The target is a type II toxin-antitoxin system RelE/ParE family toxin from Hyphomicrobiales.

Target sequence: MKRRSIIYAPAAGDDLDWIYDTIAQAGTPAIASGFEQSIRAFCEGLEYGAERGTLHSELRQGLRTIGFARRVTVAFTVEDRRVVILRIFYGGRDWEADFG

Starting antibody Fv, numbered sequentially along each chain: VH: QVQLVESGGGVVRPGRSLRLSCAASGFTFSSYHFNWVRQAPGKGLEWVAYIDVDGSEIYYRDSVKGRFTISRDDSKNTLYLQMNSLRTEDTAVYYCARGEGLDPRGPPIADGGAVWGLGTTVTVSS VL: DIVMTQSPLSLSVTPGEPASISCRSSQSLLDDFGFFFPDWYLQKPGHSPQLLIYLIALRLSGVPDRFSGSGSGTEYTLKISRVEAEDVGVYYCMQVFEDQDTFGQGTKLEIK

Computed backbone of the complex, before any changes:
């Protein structure tokens, strides 16, 4: 399998920060850290076999989405040497509007 | 004003089929994942099936795999459950449920997050 | 095969007193694409279930602040700081796992 670097776009970093802060404020920092780390571990797993998920070329060329834990949607693109994580959404938010 | 309305329940004999529908309104249907959950008389909640926002991820409880098919028609804002080869243990109230959301850049989900319909009753008896 | 075990299955509480319901997973979830973070639902008599808390501790809008969720590892707890008559019903925890959902058996809350 081809190995690719994982790159987080600024908006994806903001999404992770918001998810962490929301959980830490409502629960504990340990729970928030655990959930963020599980999302990051999933995204890092795209180093190999990155051409997964659903292709949404109608919204943006090369745009893919994939589910994690059935509540998180990761939006990403696959390049020759890297995977770019564009956004990380929790739940049923209208994520399509962000790419239209 | 978020609303889910199930229909298509009824009384049938074992081995027959029913198709449940769940009509949605008051929200952008295509943005949400959905579940079917059932509750046998006097019993607890039991998850039945899941469908992703784009229909690419579908999961079933083991006892219904191969007999039930979840589907969605985003153009009609409708979720379906096709139930074939019905058994007496499928007797239950069937709820459709919209998944909850969390959006850092939008308004909070103010309608209680996950939204459930009122249910439709399926009775399978000889 | 994950089993969710609620404790107690039934409790009777004097109004104004606290209540605590636990939910335990049969397996510890580690960093292999599994993370245990149950939702909490209430089904009032004659009604469909309603979500109270998700992602361990996130209380939905409109849910009173007397409800709180917490937990770690394989055990999670819903607490009601002061039970009111409107809190009567059956409480369920629910865990989303990779290819299945599992509800606990339910805990019936009654007023003494």
């Amino acid at each position: 399998m081809k190995r690719r670097s994982i790159i987080y776009a600024p908006a994806a970093g903001d999404d992770l920060d918001w998810i962490y802060d929301t959980i830490a404020q409502a629960g504990t920092p340990a729970i928030a850290s655990g959930f963020e780390q599980s999302i990051r571990a999933f995204c890092e797993g795209l180093e190999y076999g990155a051409e997964r998920g659903t292709l949404h070329s109608e919204l943006r060329q090369g745009l893919r989405t994939i589910g994690f834990a059935r509540r998180v949607t990761v939006a990403f693109t696959v390049e020759d040497r890297r995977v770019v994580i564009l956004r990380i959404f929790y739940g049923g938010r209208d994520w399509e509007a962000d790419f239209g | 004003q978020v609303q889910l309305v199930e229909s298509g329940g009824g009384v049938v004999r074992p081995g027959r089929s029913l198709r449940l529908s769940c009509a949605a309104s008051g929200f952008t249907f295509s943005s949400y994942h959905f579940n079917w959950v059932r509750q046998a008389p006097g019993k607890g909640l039991e998850w039945v099936a899941y469908i992703d926002v784009d229909g690419s991820e579908i999961y079933y409880r083991d006892s219904v795999k191969g007999r039930f098919t979840i589907s969605r028609d985003d153009s009609k804002n409708t979720l379906y459950l096709q139930m074939n080869s019905l058994r007496t243990e499928d007797t239950a109230v069937y709820y459709c449920a919209r998944g909850e959301g969390l959006d850092p850049r939008g308004p909070p989900i103010a309608d209680g997050g996950a939204v459930w319909g009122l249910g439709t009753t399926v009775t399978v008896s000889s | 095969d994950i089993v969710m075990t609620q404790s107690p299955l039934s409790l009777s509480v004097t109004p104004g007193e606290p209540a605590s319901i636990s939910c335990r997973s049969s397996q510890s979830l580690l960093d292999d694409f599994g993370f245990f973070f149950p939702d909490w639902y209430l089904q009032k008599p004659g009604h469909s279930p309603q979500l109270l808390i998700y992602l361990i501790a996130l209380r939905l809008s409109g849910v009173p602040d007397r409800f709180s969720g917490s937990g770690s590892g394989t055990e999670y707890t819903l607490k009601i700081s002061r039970v009111e008559a409107e809190d009567v019903g059956v409480y369920y925890c629910m865990q989303v796992f990779e290819d299945q959902d599992t509800f606990g058996q339910g805990t019936k809350l009654e007023i003494k």

All structures and binding changes described here are computed predictions, not laboratory measurements.

The first step, heavy R105Y/light F97E, is predicted to preserve affinity. Heavy Arg105 pairs with target Asp15 but sits near target Arg87, and tyrosine only grazes both, so losing an attraction and a repulsion may cancel out. Light 97 hydrogen-bonds to target Arg70 through its backbone, which glutamate does too. The parent sequence stays.

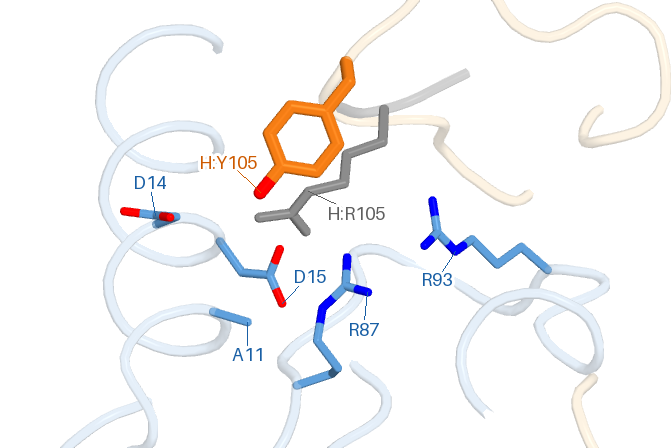
Heavy R105Y near target Asp15 and Arg87, with the old side chain gray, the new one orange and target residues blue. Each close-up shows one of several predicted models, with close polar atoms joined by dashes; the text goes by what most predictions agree on, which may be fewer bonds.

Adding heavy P104E/light V96F should weaken predicted binding. In the parent sequence, heavy Pro104 rests on target Trp18 and light Val96 on target Arg70. The variant cannot be placed reliably, so contacts cannot tell us whether charge or bulk is responsible. Both replacements are dropped.

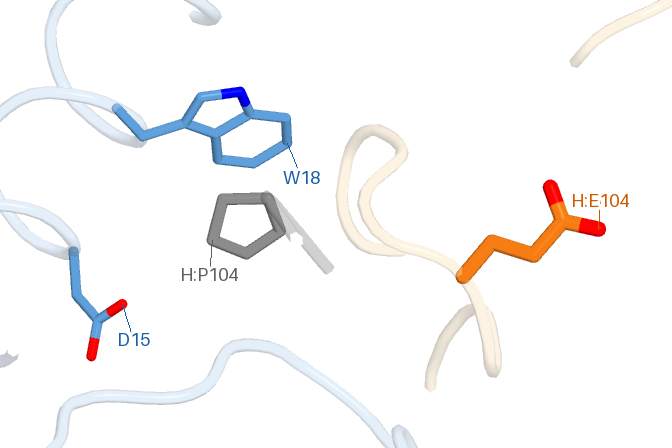
Heavy P104E, overlaid on the earlier pose, beside target Asp15 and Trp18.

Heavy Y32F/V53S is flagged as possibly neutral for computed affinity. Heavy Phe32 extends the ring's contact from target Gly92 to Arg93 and Asp94, while heavy Ser53 gives up valine's glancing touch on target Trp95. Neither is carried forward.

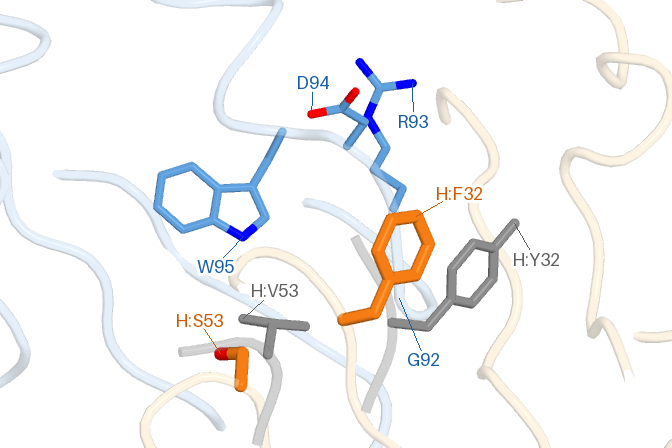
Heavy Y32F/V53S beside target Gly92, Arg93, Asp94 and Trp95.

Variant heavy P104R/R105E is predicted to enhance affinity and becomes the parent sequence. Heavy 104 trades packing on target Trp18 for a salt bridge to target Asp98, albeit near target Arg93. Heavy 105 leaves target Asp15 and Arg87 and finds no steady partner. Rearranging the CDR-H3 charges may suit this mixed surface, but the pose also shifts, and neither replacement can take the credit alone.

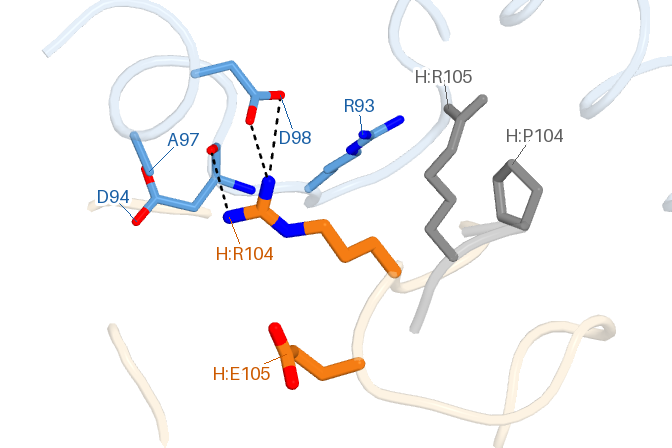
Heavy P104R/R105E near target Arg93 and Asp98, with the old binder overlaid on the new pose.

With light F35L/Y54P, binding is expected to be weaker, and the pair is dropped. Light Phe35 only brushes target Ser38, as light Tyr54 does target Arg71 and Tyr90. The variant has no dependable pose, though a framework proline could plausibly distort the approach to CDR-L2.

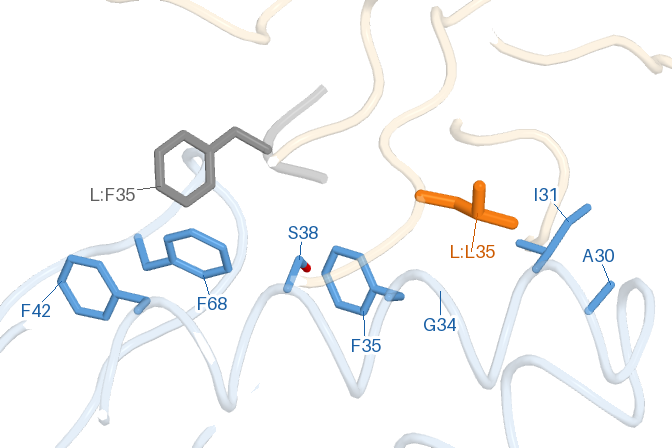
Light F35L, overlaid on the earlier pose, near target Phe35, Ser38 and Phe68.

The prediction for heavy G101I/light Q100S suggests little change in affinity. Heavy Ile101 lies against target Gly92 and Arg93, where glycine merely skimmed Gly91, and light 100 stays at the fringe of target Arg70. The extra packing brings no evident net benefit, so the parent sequence stands.

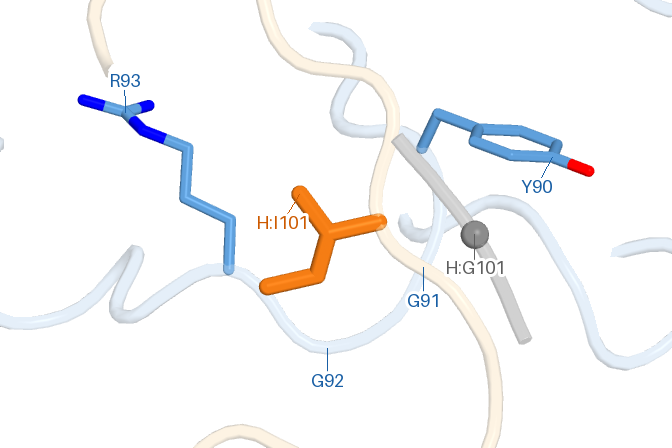
Heavy G101I beside target Tyr90, Gly91, Gly92 and Arg93.

Heavy L102Y/R104N is modelled as affinity-lowering and is set aside. It removes both the leucine lying against target Trp18 and Tyr90 and the arginine paired with target Asp98. Tyrosine may be too large for that aromatic patch, but the new pose is too uncertain to show it.

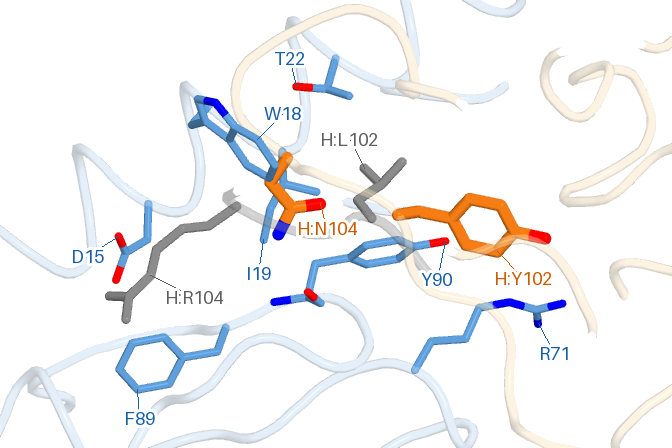
Heavy L102Y/R104N, overlaid on the earlier pose, near target Asp15, Trp18 and Tyr90.

Adding heavy S31N/light E98G should loosen predicted binding, so neither is kept. Heavy Ser31 skims target Gly92 to Asp94, and the backbone of light Glu98 hydrogen-bonds to target Arg70. Glycine might make that backbone too mobile, although there is no trustworthy pose to check.

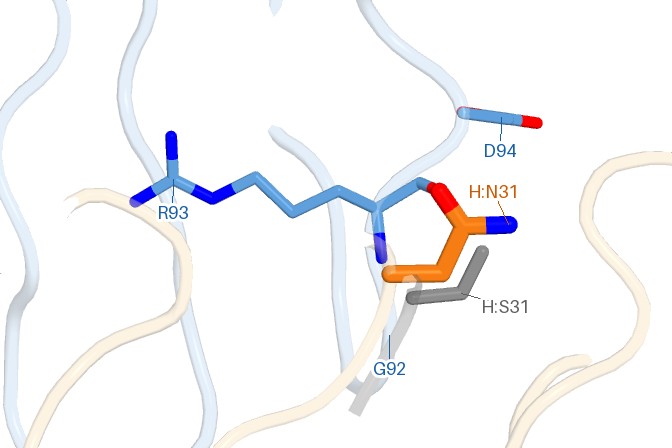
Heavy S31N beside target Gly92, Arg93 and Asp94.

Heavy E100T/light Y54F comes up as possibly making no difference to modelled affinity. At heavy 100, a salt bridge to target Arg71 becomes a hydrogen bond, perhaps an adequate substitute. Light 54 grazes target Arg71 and Tyr90 with or without its hydroxyl. The parent sequence is unchanged.

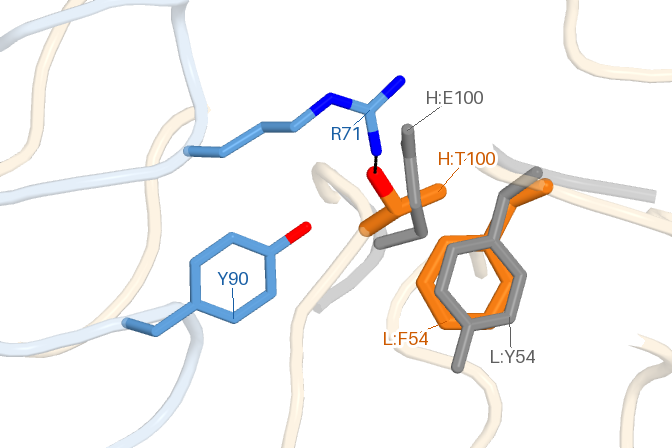
Heavy E100T/light Y54F with target Arg71 and Tyr90.

Variant light A57Q/E98D is predicted to lower affinity sharply and is discarded. Light Ala57 just reaches target Ala26 and Ile31, where a long polar glutamine may fit poorly. Aspartate at light 98 could also disturb the backbone bond to target Arg70. Without a reliable pose, both ideas remain conjecture.

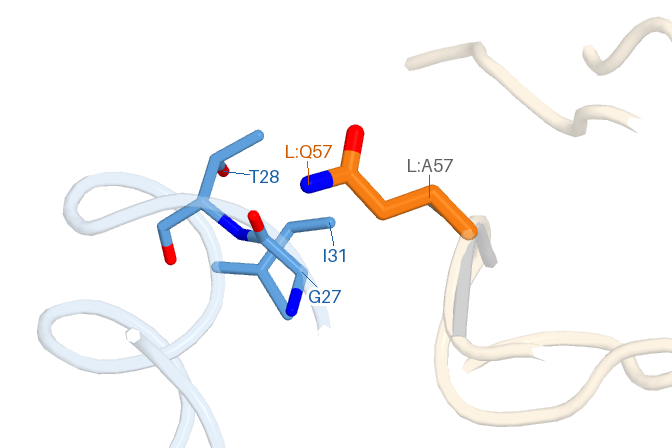
Light A57Q, overlaid on the earlier pose, near target Gly27, Thr28 and Ile31.

Adding heavy G101I/light A57V is expected to tighten binding, and both enter the parent sequence. Light Val57 settles against target Ala26 and Gly27, plausibly filling space that alanine left open. Heavy Ile101, much like glycine, only brushes the region of target Gly91, but the pose shifts and heavy His33 and Val53 now meet target Gly91 and Gly92. The earlier neutral result with G101I hints at a role for valine, without isolating it.

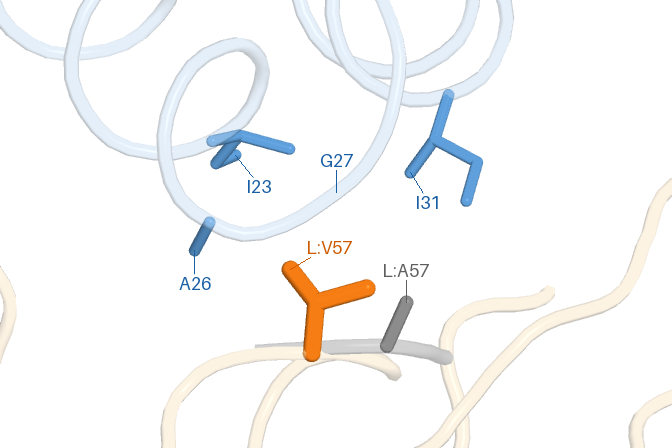
Light A57V near target Ala26 and Gly27, with the old binder overlaid on the new pose.

Heavy G99E/D103S is flagged for a predicted affinity gain and is carried forward. Heavy Gly99 had no steady partner, whereas glutamate forms salt bridges with both target Arg70 and Arg71. Heavy Ser103 exchanges aspartate's salt bridge to target Arg93 for a hydrogen bond and removes a negative charge near target Asp15. Better charge matching at either site could explain the gain.

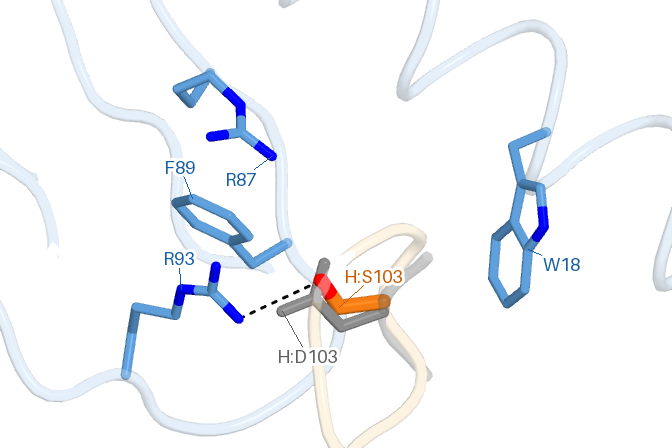
Heavy D103S with target Trp18, Arg87, Phe89 and Arg93.

Variant heavy S31N/L102M is computed to be strongly affinity-lowering and is dropped. Heavy Asn31 keeps the backbone bond to target Arg93 and adds packing there. Heavy Met102 retains target Trp18 and Tyr90 but loses Thr22. Elsewhere, the salt bridges from heavy Glu99 to target Arg70 and light Asp101 to target Arg71 disappear, which may matter more, although light Asp39 picks up the latter arginine.

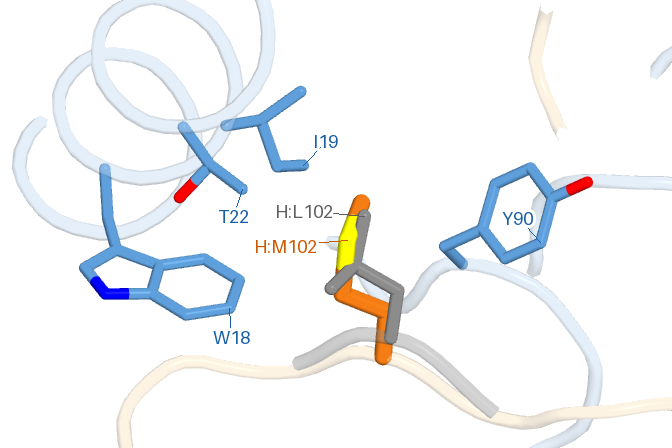
Heavy L102M among target Trp18, Ile19, Thr22 and Tyr90.

Introducing heavy S31W/R104N should weaken modelled binding, so the parent sequence stays. Heavy Trp31 keeps the backbone bond and adds contact with target Asp94. By now, however, heavy Arg104 pairs with target Asp15, bonds to the Ala11 backbone and lies along Asp14 and Trp18. Asparagine keeps only Trp18, probably for lack of reach and charge.

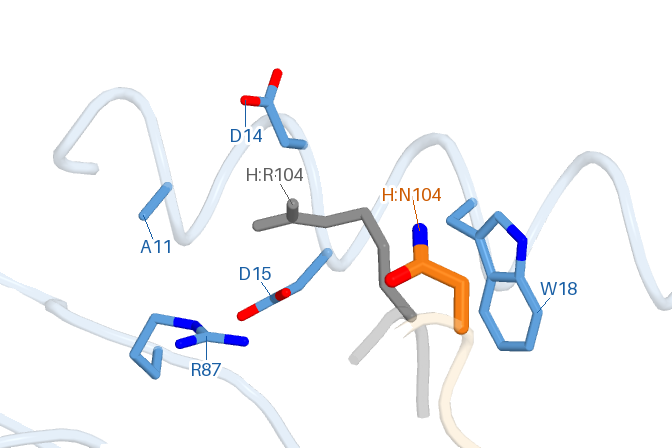
Heavy R104N near target Ala11, Asp14, Asp15 and Trp18.

Heavy H33N/L102M is flagged for a large predicted affinity loss and is not kept. Heavy His33 hydrogen-bonds to the target Gly91 backbone and covers Gly91 and Gly92, which asparagine scarcely reaches. Heavy Met102 this time keeps target Thr22 and adds Ile19, so lost packing at heavy 102 cannot explain both methionine results.

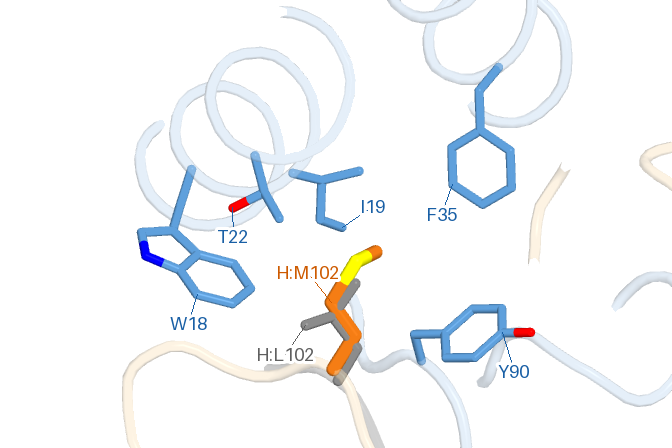
Heavy L102M with target Trp18, Ile19, Thr22, Phe35 and Tyr90.

The best design overall carries heavy G99E/G101I/D103S/P104R/R105E and light A57V. It is predicted to bind far better than the start, with a confidently modelled interface.

Final sequence: VH: QVQLVESGGGVVRPGRSLRLSCAASGFTFSSYHFNWVRQAPGKGLEWVAYIDVDGSEIYYRDSVKGRFTISRDDSKNTLYLQMNSLRTEDTAVYYCAREEILSREGPPIADGGAVWGLGTTVTVSS VL: DIVMTQSPLSLSVTPGEPASISCRSSQSLLDDFGFFFPDWYLQKPGHSPQLLIYLIVLRLSGVPDRFSGSGSGTEYTLKISRVEAEDVGVYYCMQVFEDQDTFGQGTKLEIK

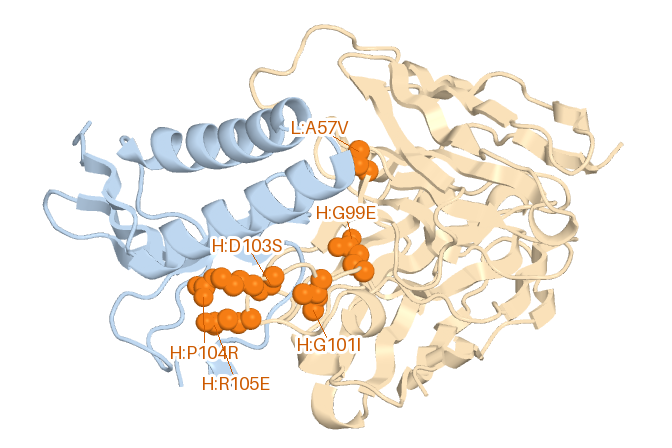
The final complex, with the target pale blue, the binder pale orange and side chains that differ from the start as orange spheres.

Against this target, the predictions favor acidic side chains at heavy 99 and light 101 to meet target Arg70 and Arg71, with heavy Trp47, Tyr50 and Tyr59 lying against Arg70. They also favor a close fit along target Tyr90 to Arg93, supplied by heavy His33, Glu100, Ile101, Leu102 and a small polar Ser103. Charges are matched locally, with heavy Arg104 reaching target Asp15 and heavy Glu105 ending up paired with target Arg87 and Arg93. The light chain provides hydrophobic cover, with Phe35 and Phe37 on target Phe35 and aliphatic residues at light 55 to 58 against the target helices, including a compact valine by Ala26 and Gly27.

The predictions disfavor variants with tyrosine or methionine at heavy 102, asparagine at heavy 33 or 104, glutamate at heavy 104, larger residues at heavy 31, proline at light 54, glutamine at light 57, or glycine or aspartate at light 98. Each came with a second replacement, so these cautions apply most firmly to the pairs tried.